Student: The target is a DinB family protein from Flavobacterium: MIHFYAYQIEEIIKETKKSHLININWDYSFKSSADKWSKSEVMGHLIDSAINNLRRFTESQFSEKPYLVTAYNQDELVRVNKYQKKKFEDLLKLWCQLNKQIAFILKDVSEEQLKTKINLYDLSICDLEFLIEDYITHMRHHLKQIFEE

The starting design is a minibinder of 93 residues: MDREDMSPREQLRDAYRLLSEVAEEYAGSSAREMAKALRDEIKSIGLPDDDLHELFAIVLDFFGSAQSPENLEPARAELLADLEAFFAARGVA

Predicted starting complex, target first:
């Protein structure tokens, strides 16, 4: 049971690398309009999610409880990081490495640590297990957006 | 009969009964509350790890599908169907 979330992330990494290889010739930088993210920008958003959640999953293990989660500005981060100008392969490599580290950390999270109380920025209370579930479902949602249109 | 003396098939029937009872008890609850209750019950069940992982994946899919109120009832129906299919494939539903 302790390894379930790490296992899910490891399988998502494998599936995503395979999906990229199958679709190697796609134009990942294509933008249907200025108001919509390209596939590369969606992957960049997943990189930002991985960075912020790696911080949350690690700091919550030693911070005061409830652990305070802060929002981040997703549109500004995608713009400032210039994901639209990067090769999708380079974005995929960064995303893979961040998620390998998250999976590595999650293998050692105990059942007691999963119950760690989290204070969301809307003032509601949840636990670490919820944050991990939300991270994984958000990641799957955007990967479908990239590869299943 | 103690759970230690249960056959693998008896253990699966017991697991299906317990998860069905939780799903019914929490039918009027939020997706978050129902998913948590199901996961807590799965954690207490003495099934092999591969079966537990499949059950957790079913609950995780429910949680992801129920992101907005309009999707809650269809996602709940799919969850119940997926649980039934899991146990039917193992000969006990």
């Amino acid at each position: 049971m302790i390894h379930f979330y790490a296992y899910q992330i490891e399988e998502i990494i494998k599936e995503t690398k395979k999906s990229h290889l199958i679709n190697i010739n796609w134009d990942y930088s294509f933008k249907s309009s200025a108001d919509k993210w390209s596939k590369s920008e969606v992957m960049g958003h997943l990189i930002d999610s991985a960075i912020n959640n790696l911080r949350r999953f690690t700091e919550s293990q030693f911070s005061e409880k409830p652990y305070l989660v802060t929002a981040y500005n997703q549109d500004e981060l995608v713009r400032v990081n210039k994901y639209q100008k990067k090769k999708f392969e380079d974005l995929l490599k960064l995303w893979c490495q961040l998620n390998k580290q998250i999976a590595f950390i999650l293998k050692d999270v105990s059942e007691e640590q999963l119950k760690t109380k989290i204070n969301l920025y809307d003032l509601s209370i949840c636990d670490l297990e919820f944050l991990i579930e939300d991270y994984i479902t958000h990641m799957r949602h955007h990967l479908k957006q990239i590869f299943e249109e | 009969m103690d759970r230690e003396d249960m056959s693998p098939r008896e253990q699966l029937r017991d697991a299906y009964r317990l998860l069905s009872e939780v799903a019914e008890e929490y039918a009027g609850s939020s997706a978050r509350e129902m998913a948590k209750a199901l996961r807590d019950e799965i954690k207490s069940i003495g099934l092999p790890d591969d079966d537990l992982h499949e059950l957790f994946a079913i609950v995780l899919d429910f949680f992801g599908s129920a992101q907005s109120p309009e999707n809650l009832e269809p996602a709940r129906a799919e969850l119940l169907a997926d649980l039934e299919a899991f146990f039917a494939a193992r000969g006990v539903a």

Where do they meet?

Tutor: The binder's second and third helices lie against a mostly helical site. There the target offers aromatic residues, including Phe4, Tyr5 and Phe130, alongside the acidic Glu111, Glu129 and Glu133. All the structures and binding effects we discuss are computed predictions, with no laboratory measurement behind them. Each variant is compared with the parent, meaning the best design so far.

Student: What does K36H do? Lys36, on the binder's second helix, only grazes the target's Asp127.

Tutor: The predicted effect is negative, and the variant cannot be placed reliably on the target. Histidine is shorter and mostly neutral, so it may give up a loose attraction to this acidic surface.

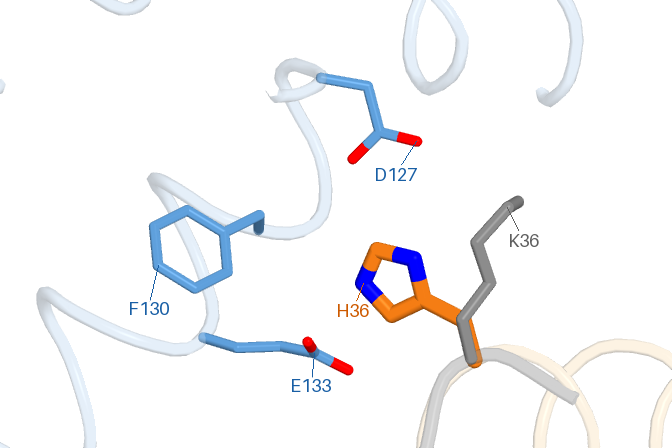
K36H is overlaid on the parent's pose near Asp127, Phe130 and Glu133, with the old side chain gray, the new one orange and these target residues blue. Dashes in these pictures mark polar contacts in a single prediction; the description keeps to bonds found in a majority of the models.

Student: And R32N/K43Q/L60S?

Tutor: In the parent, Arg32 rests on target Phe130, Lys43 forms salt bridges with target Glu111 and Glu129, and Leu60 lies against target Phe4, Glu133 and Thr137. The variant ranks far lower, with no dependable binding arrangement. Removing two positive charges and a hydrophobic side chain could all contribute.

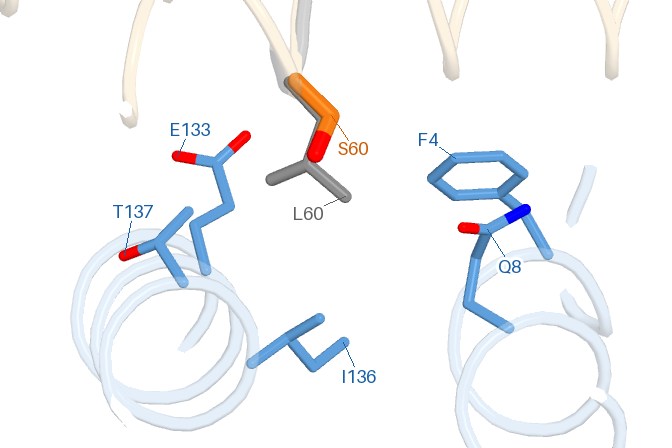
L60S is overlaid on the parent's pose, with target Phe4, Glu133 and Thr137.

Student: What about K43H alone, replacing the lysine that pairs with those two glutamates?

Tutor: It comes out far behind in the prediction, and its placement is uncertain. Histidine probably lacks both the reach and the steady charge to bridge target Glu111 and Glu129.

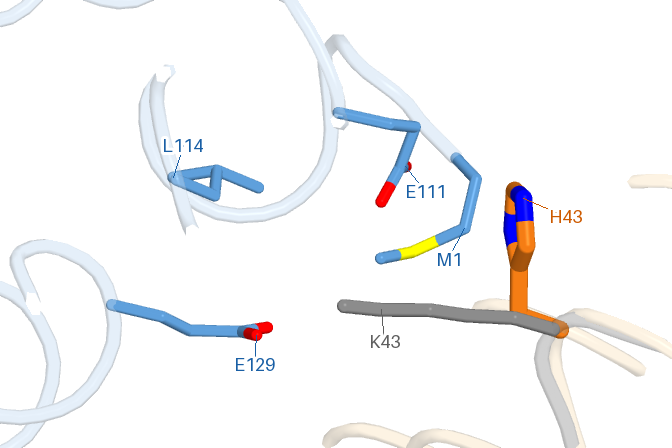
K43H is overlaid on the parent's pose, beside target Glu111 and Glu129.

Student: Ser20, on the binder's first helix, has no lasting contact with the target. How does S20M fare?

Tutor: It ranks higher and becomes the parent. Met20 also stays off the target, but the interface shifts: binder Ile42, Lys43 and Leu52 now meet target Phe4, while Leu60 leaves it, and binder Lys43 and Phe56 leave target Met1. Methionine may alter how the binder's helices pack together, an indirect effect.

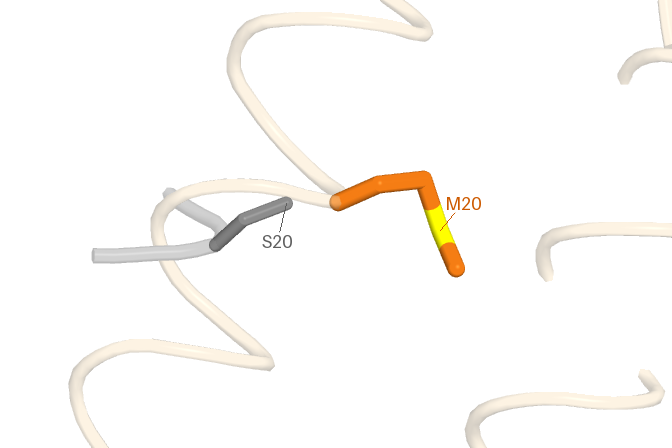
S20M is shown with no target residue close enough to draw.

Student: What happens with R39N/H53I/D61E?

Tutor: Binder Arg39 hydrogen-bonds to target Tyr5 and pairs with Glu133. Binder His53 sits against target Phe4 and Tyr7, with a backbone hydrogen bond to Gln8, while binder Asp61 just brushes target Arg140. The predicted effect is strongly negative, leaving no trustworthy pose. Losing arginine or histidine seems the likelier cause, given their contacts, but the mutations are not separated here.

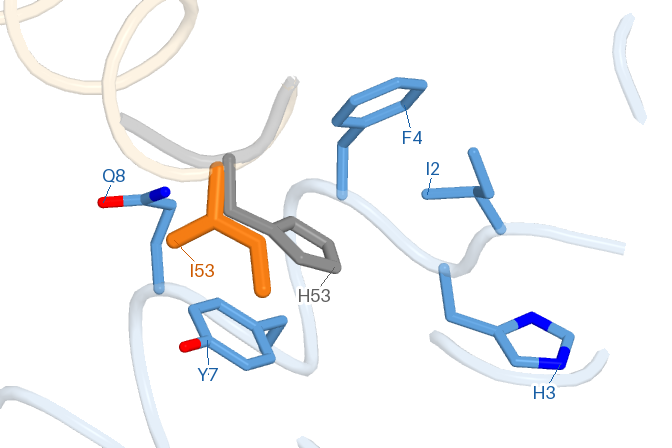
H53I is overlaid on the parent's pose, with target Phe4, Tyr7 and Gln8.

Student: And L38V? Leu38 is on the binder's second helix and makes no consistent target contact.

Tutor: It ranks far lower, and no clear complex emerges. Target contacts don't explain this. Valine is smaller and less suited to helices, so it might unsettle the helix carrying binder Arg39 and Lys43.

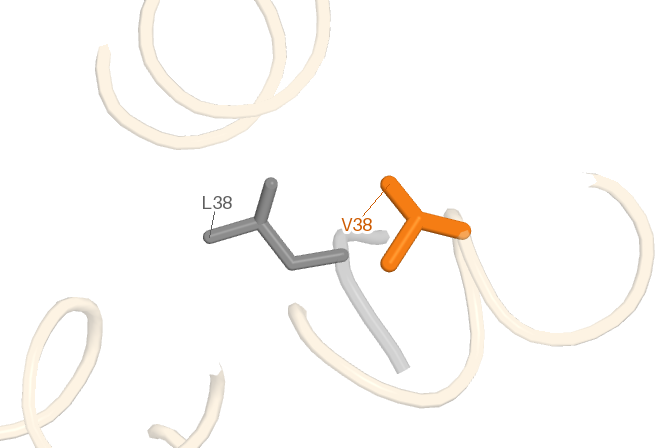
L38V is overlaid on the parent's pose, with no target residue near enough to draw.

Student: How about R32M/K43Y/F63Q?

Tutor: Binder Arg32 now touches target Cys126 and Phe130 and pairs with Asp127. Binder Lys43 holds its salt bridges, and binder Phe63 lies on target Phe130 and Glu133. The variant falls far behind in the prediction, without a reliable placement. Plausibly it loses both charge pairing and aromatic packing, since glutamine is a poor substitute for a phenyl ring.

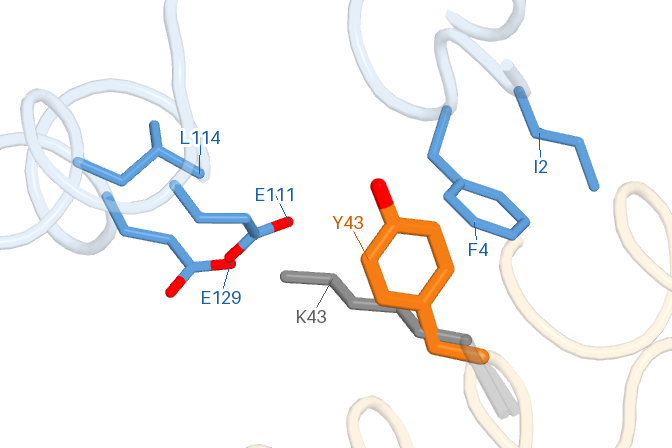
K43Y is overlaid on the parent's pose, near target Phe4, Glu111 and Glu129.

Student: In I45V/L52A/V59Y, binder Leu52 starts against target Phe4, while Ile45 and Val59 have no regular target partner. What results?

Tutor: The predicted effect is large and positive, so all three mutations join the parent. Binder Tyr59 reaches target Glu133, lying against it and forming a hydrogen bond. Ala52 still touches target Phe4, and Val45 remains out of contact. Elsewhere, binder Arg39 gains packing with target Glu129 and Phe63 with target Thr137, Gln67 hydrogen-bonds to target Asp134, and Arg32 loosens from target Cys126. Tyrosine's length and hydroxyl offer an attractive explanation, though no variant isolates it.

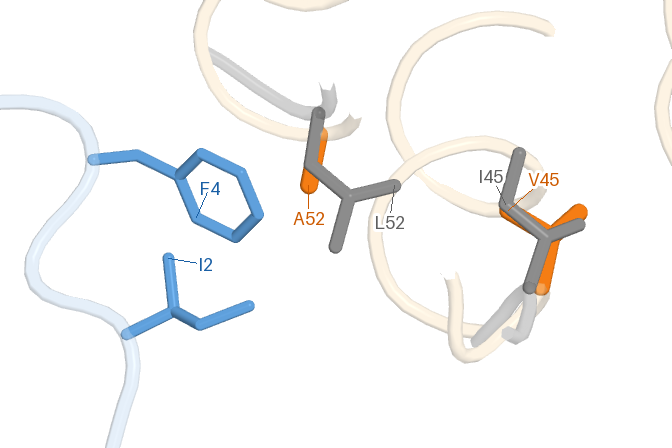
L52A and I45V are shown with target Ile2 and Phe4.

Student: What does S68K do, at a binder loop position with no stable target contact?

Tutor: The ranking is about level, so the parent stays. Lys68 finds no lasting partner either, suggesting that positive charge needs the right location to help.

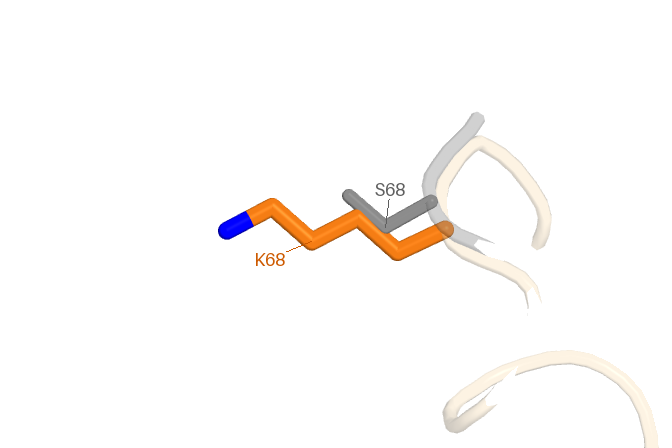
S68K is shown with no target residue within drawing range.

Student: And D61E by itself, where the binder's aspartate skims target Arg140?

Tutor: It roughly ties with the parent and is not kept. Glu61 forms a salt bridge with target Lys144, but such pairs may add little when exposed to water. This also hints that D61E was not the main problem in R39N/H53I/D61E, although the parent differs.

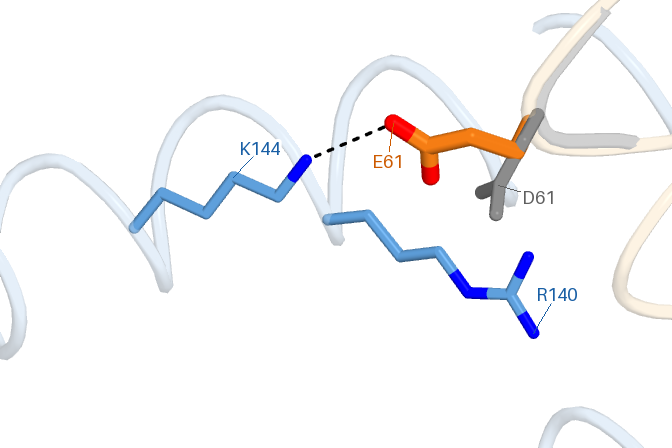
D61E is shown with target Arg140 and Lys144.

Student: What of R32W/R39N/H53L?

Tutor: Here binder Arg32 only brushes target Ile125, Cys126 and Phe130. Binder Arg39 pairs with target Glu129 and Glu133, and binder His53 still meets target Phe4, Tyr7 and Gln8. The variant ranks far lower, despite plenty of contacts. Trp32 rests on target Phe130, Asn39 hydrogen-bonds to target Tyr5, Glu129 and Glu133, and Leu53 touches target Ile2, Phe4 and Tyr7. Binder Lys36 even pairs with target Asp127. These may not repay the loss of arginine's salt bridges, the hydrogen bonds to target Gln8 and Asp134, and Phe63's packing against target Thr137.

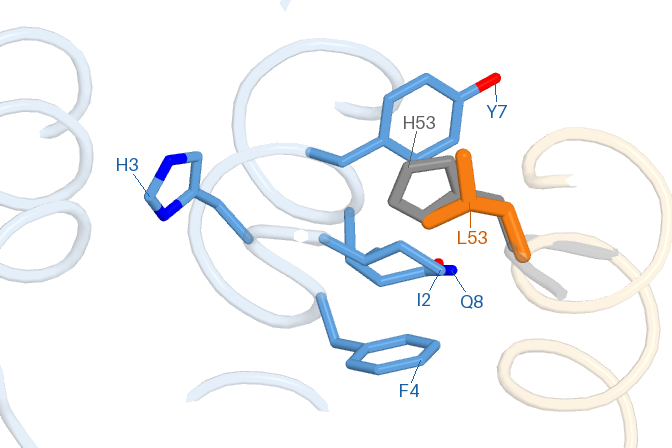
H53L is shown with target Ile2, Phe4, Tyr7 and Gln8.

Student: R39Q/K43E/F63Y changes the binder's glutamate partners and the ring lying on target Phe130, Glu133 and Thr137. Where does it land?

Tutor: Far behind in the prediction, with no credible pose. Glu43 would put negative charge beside target Glu111 and Glu129, and Gln39 cannot form salt bridges, so electrostatics is a likely cause. The effect of tyrosine's added hydroxyl cannot be separated out.

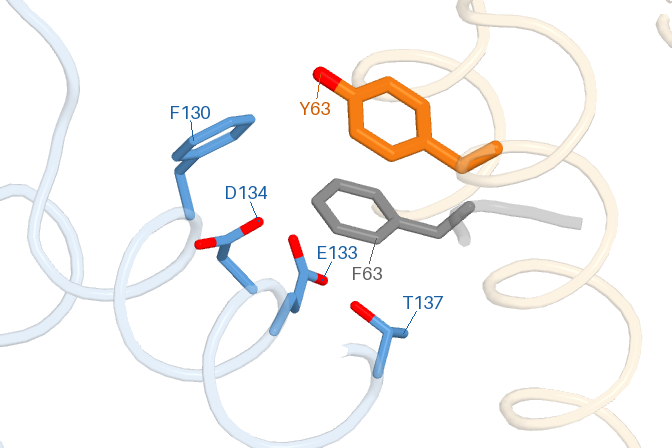
F63Y is overlaid on the parent's pose, with target Phe130, Glu133, Asp134 and Thr137.

Student: Phe56, on the binder's third helix, nestles against target Phe4 and Tyr5. What does F56L do?

Tutor: It ranks lower. Leu56 keeps target Phe4 but loses Tyr5. Binder Lys43 and Ala52 also leave target Phe4, and Asp49 leaves target Ile2, though binder Leu60 gains target Phe4 and Thr137. The broad phenyl ring probably fits this aromatic patch better than leucine does.

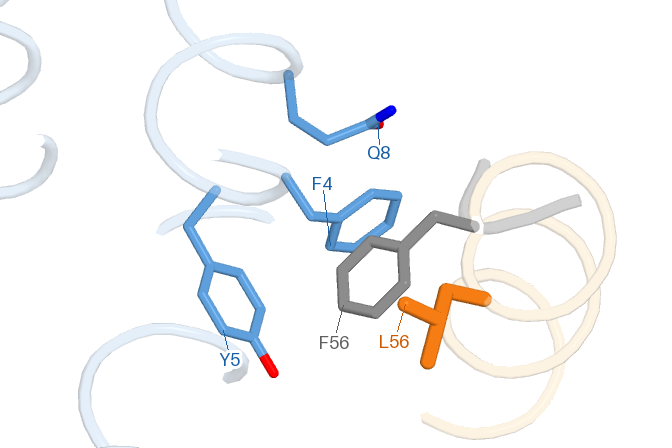
F56L is shown with target Phe4, Tyr5 and Gln8.

Student: And A23L/P74A/A81D? Ala23 is on the binder's first helix, the others are on its fourth, and none holds a target contact.

Tutor: This variant comes out ahead in the prediction and becomes the parent. The new residues also stay off the target, so contacts give no explanation. Leucine might improve internal packing, or replacing proline might steady the helix, but no single mutation can take the credit.

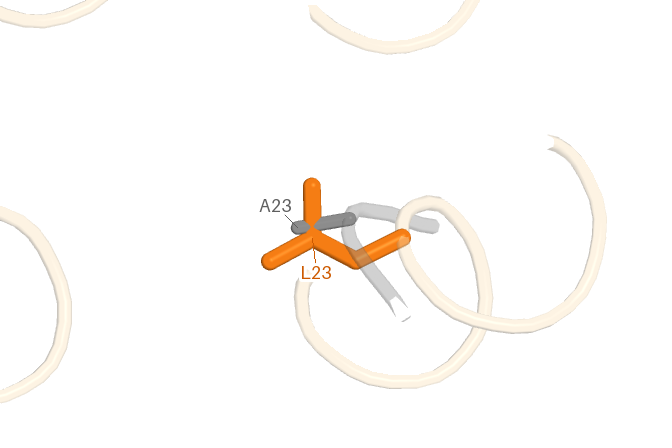
A23L is shown with no target residue close enough to include.

Student: What about E21A, at another first-helix position without a persistent target contact?

Tutor: The predicted effect is about neutral, and the parent keeps Glu21. Ala21 makes no steady contact either, so this charge seems to matter little.

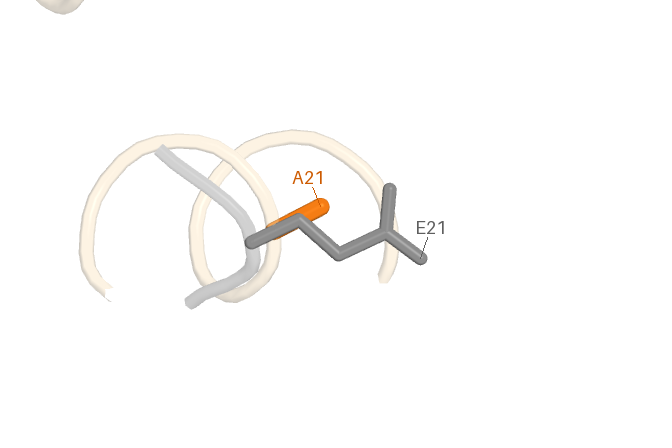
E21A is shown with no target residue near enough to appear.

Student: How does R32M/F56T/F63M compare?

Tutor: Binder Arg32 lightly touches target Ile125 and Phe130, while Phe56 covers target Phe4 and Tyr5, and Phe63 covers target Phe130, Glu133 and Thr137. The variant ranks far lower. Both methionines reach target Phe130, but Met63 misses Thr137. Thr56 meets target Gln8 instead of the rings, and binder Lys43 loses target Phe4, although Tyr59 gains a hydrogen bond to target Tyr5. The lost aromatic packing probably outweighs the gains.

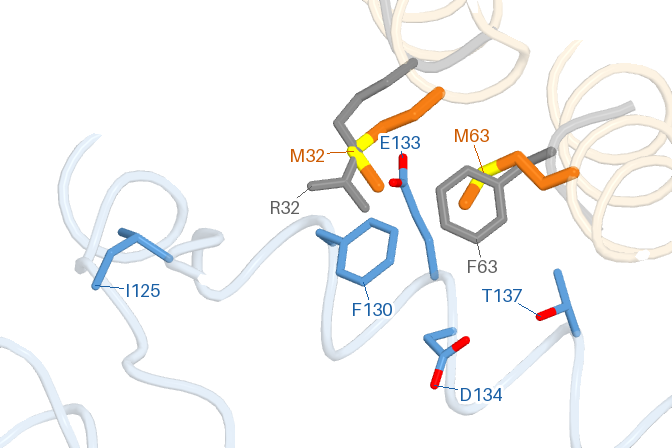
F63M and R32M are shown with target Ile125, Phe130, Glu133 and Thr137.

Student: Which design is best overall?

Tutor: The one carrying S20M/A23L/I45V/L52A/V59Y/P74A/A81D, which ranks far above the start in the prediction: MDREDMSPREQLRDAYRLLMEVLEEYAGSSAREMAKALRDEIKSVGLPDDDAHELFAIYLDFFGSAQSPENLEAARAELLDDLEAFFAARGVA

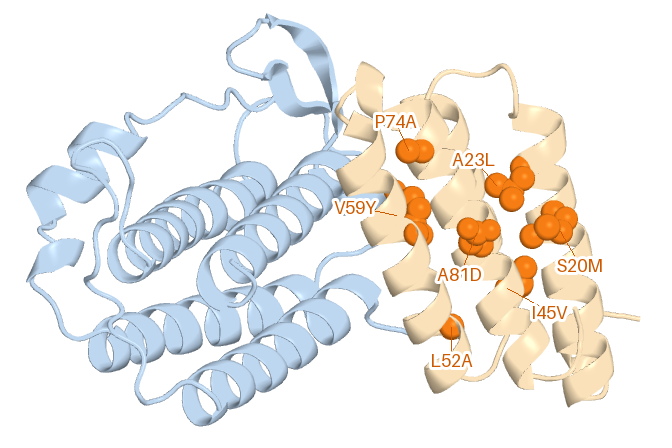
The final complex shows the target in pale blue and the binder in pale orange, with side chains that differ from the start as orange spheres.

Student: So what does this target want from a binder?

Tutor: The predictions favor long, positive side chains on the second helix: Arg39 facing target Glu129 and Glu133, and Lys43 facing target Glu111 and Glu129. On the third helix, they favor rings, with His53 and Phe56 around target Phe4, and Phe63 on target Phe130. Binder Tyr59 and Gln67 supply hydrogen bonds to target Glu133 and Asp134, while binder Asp49, Ala52 and Leu60 complete the packing. Single mutations support Lys43 and Phe56 most directly; the case for the others rests on contacts and combined changes.

The predictions argue against neutralizing or reversing those charges, shrinking the rings, or trading salt bridges for neutral hydrogen bonds. They also favor Lys36 over histidine at the edge of the site and, away from the target, Met20 over serine and Leu38 over valine, possibly because these two help hold the binding helices in place.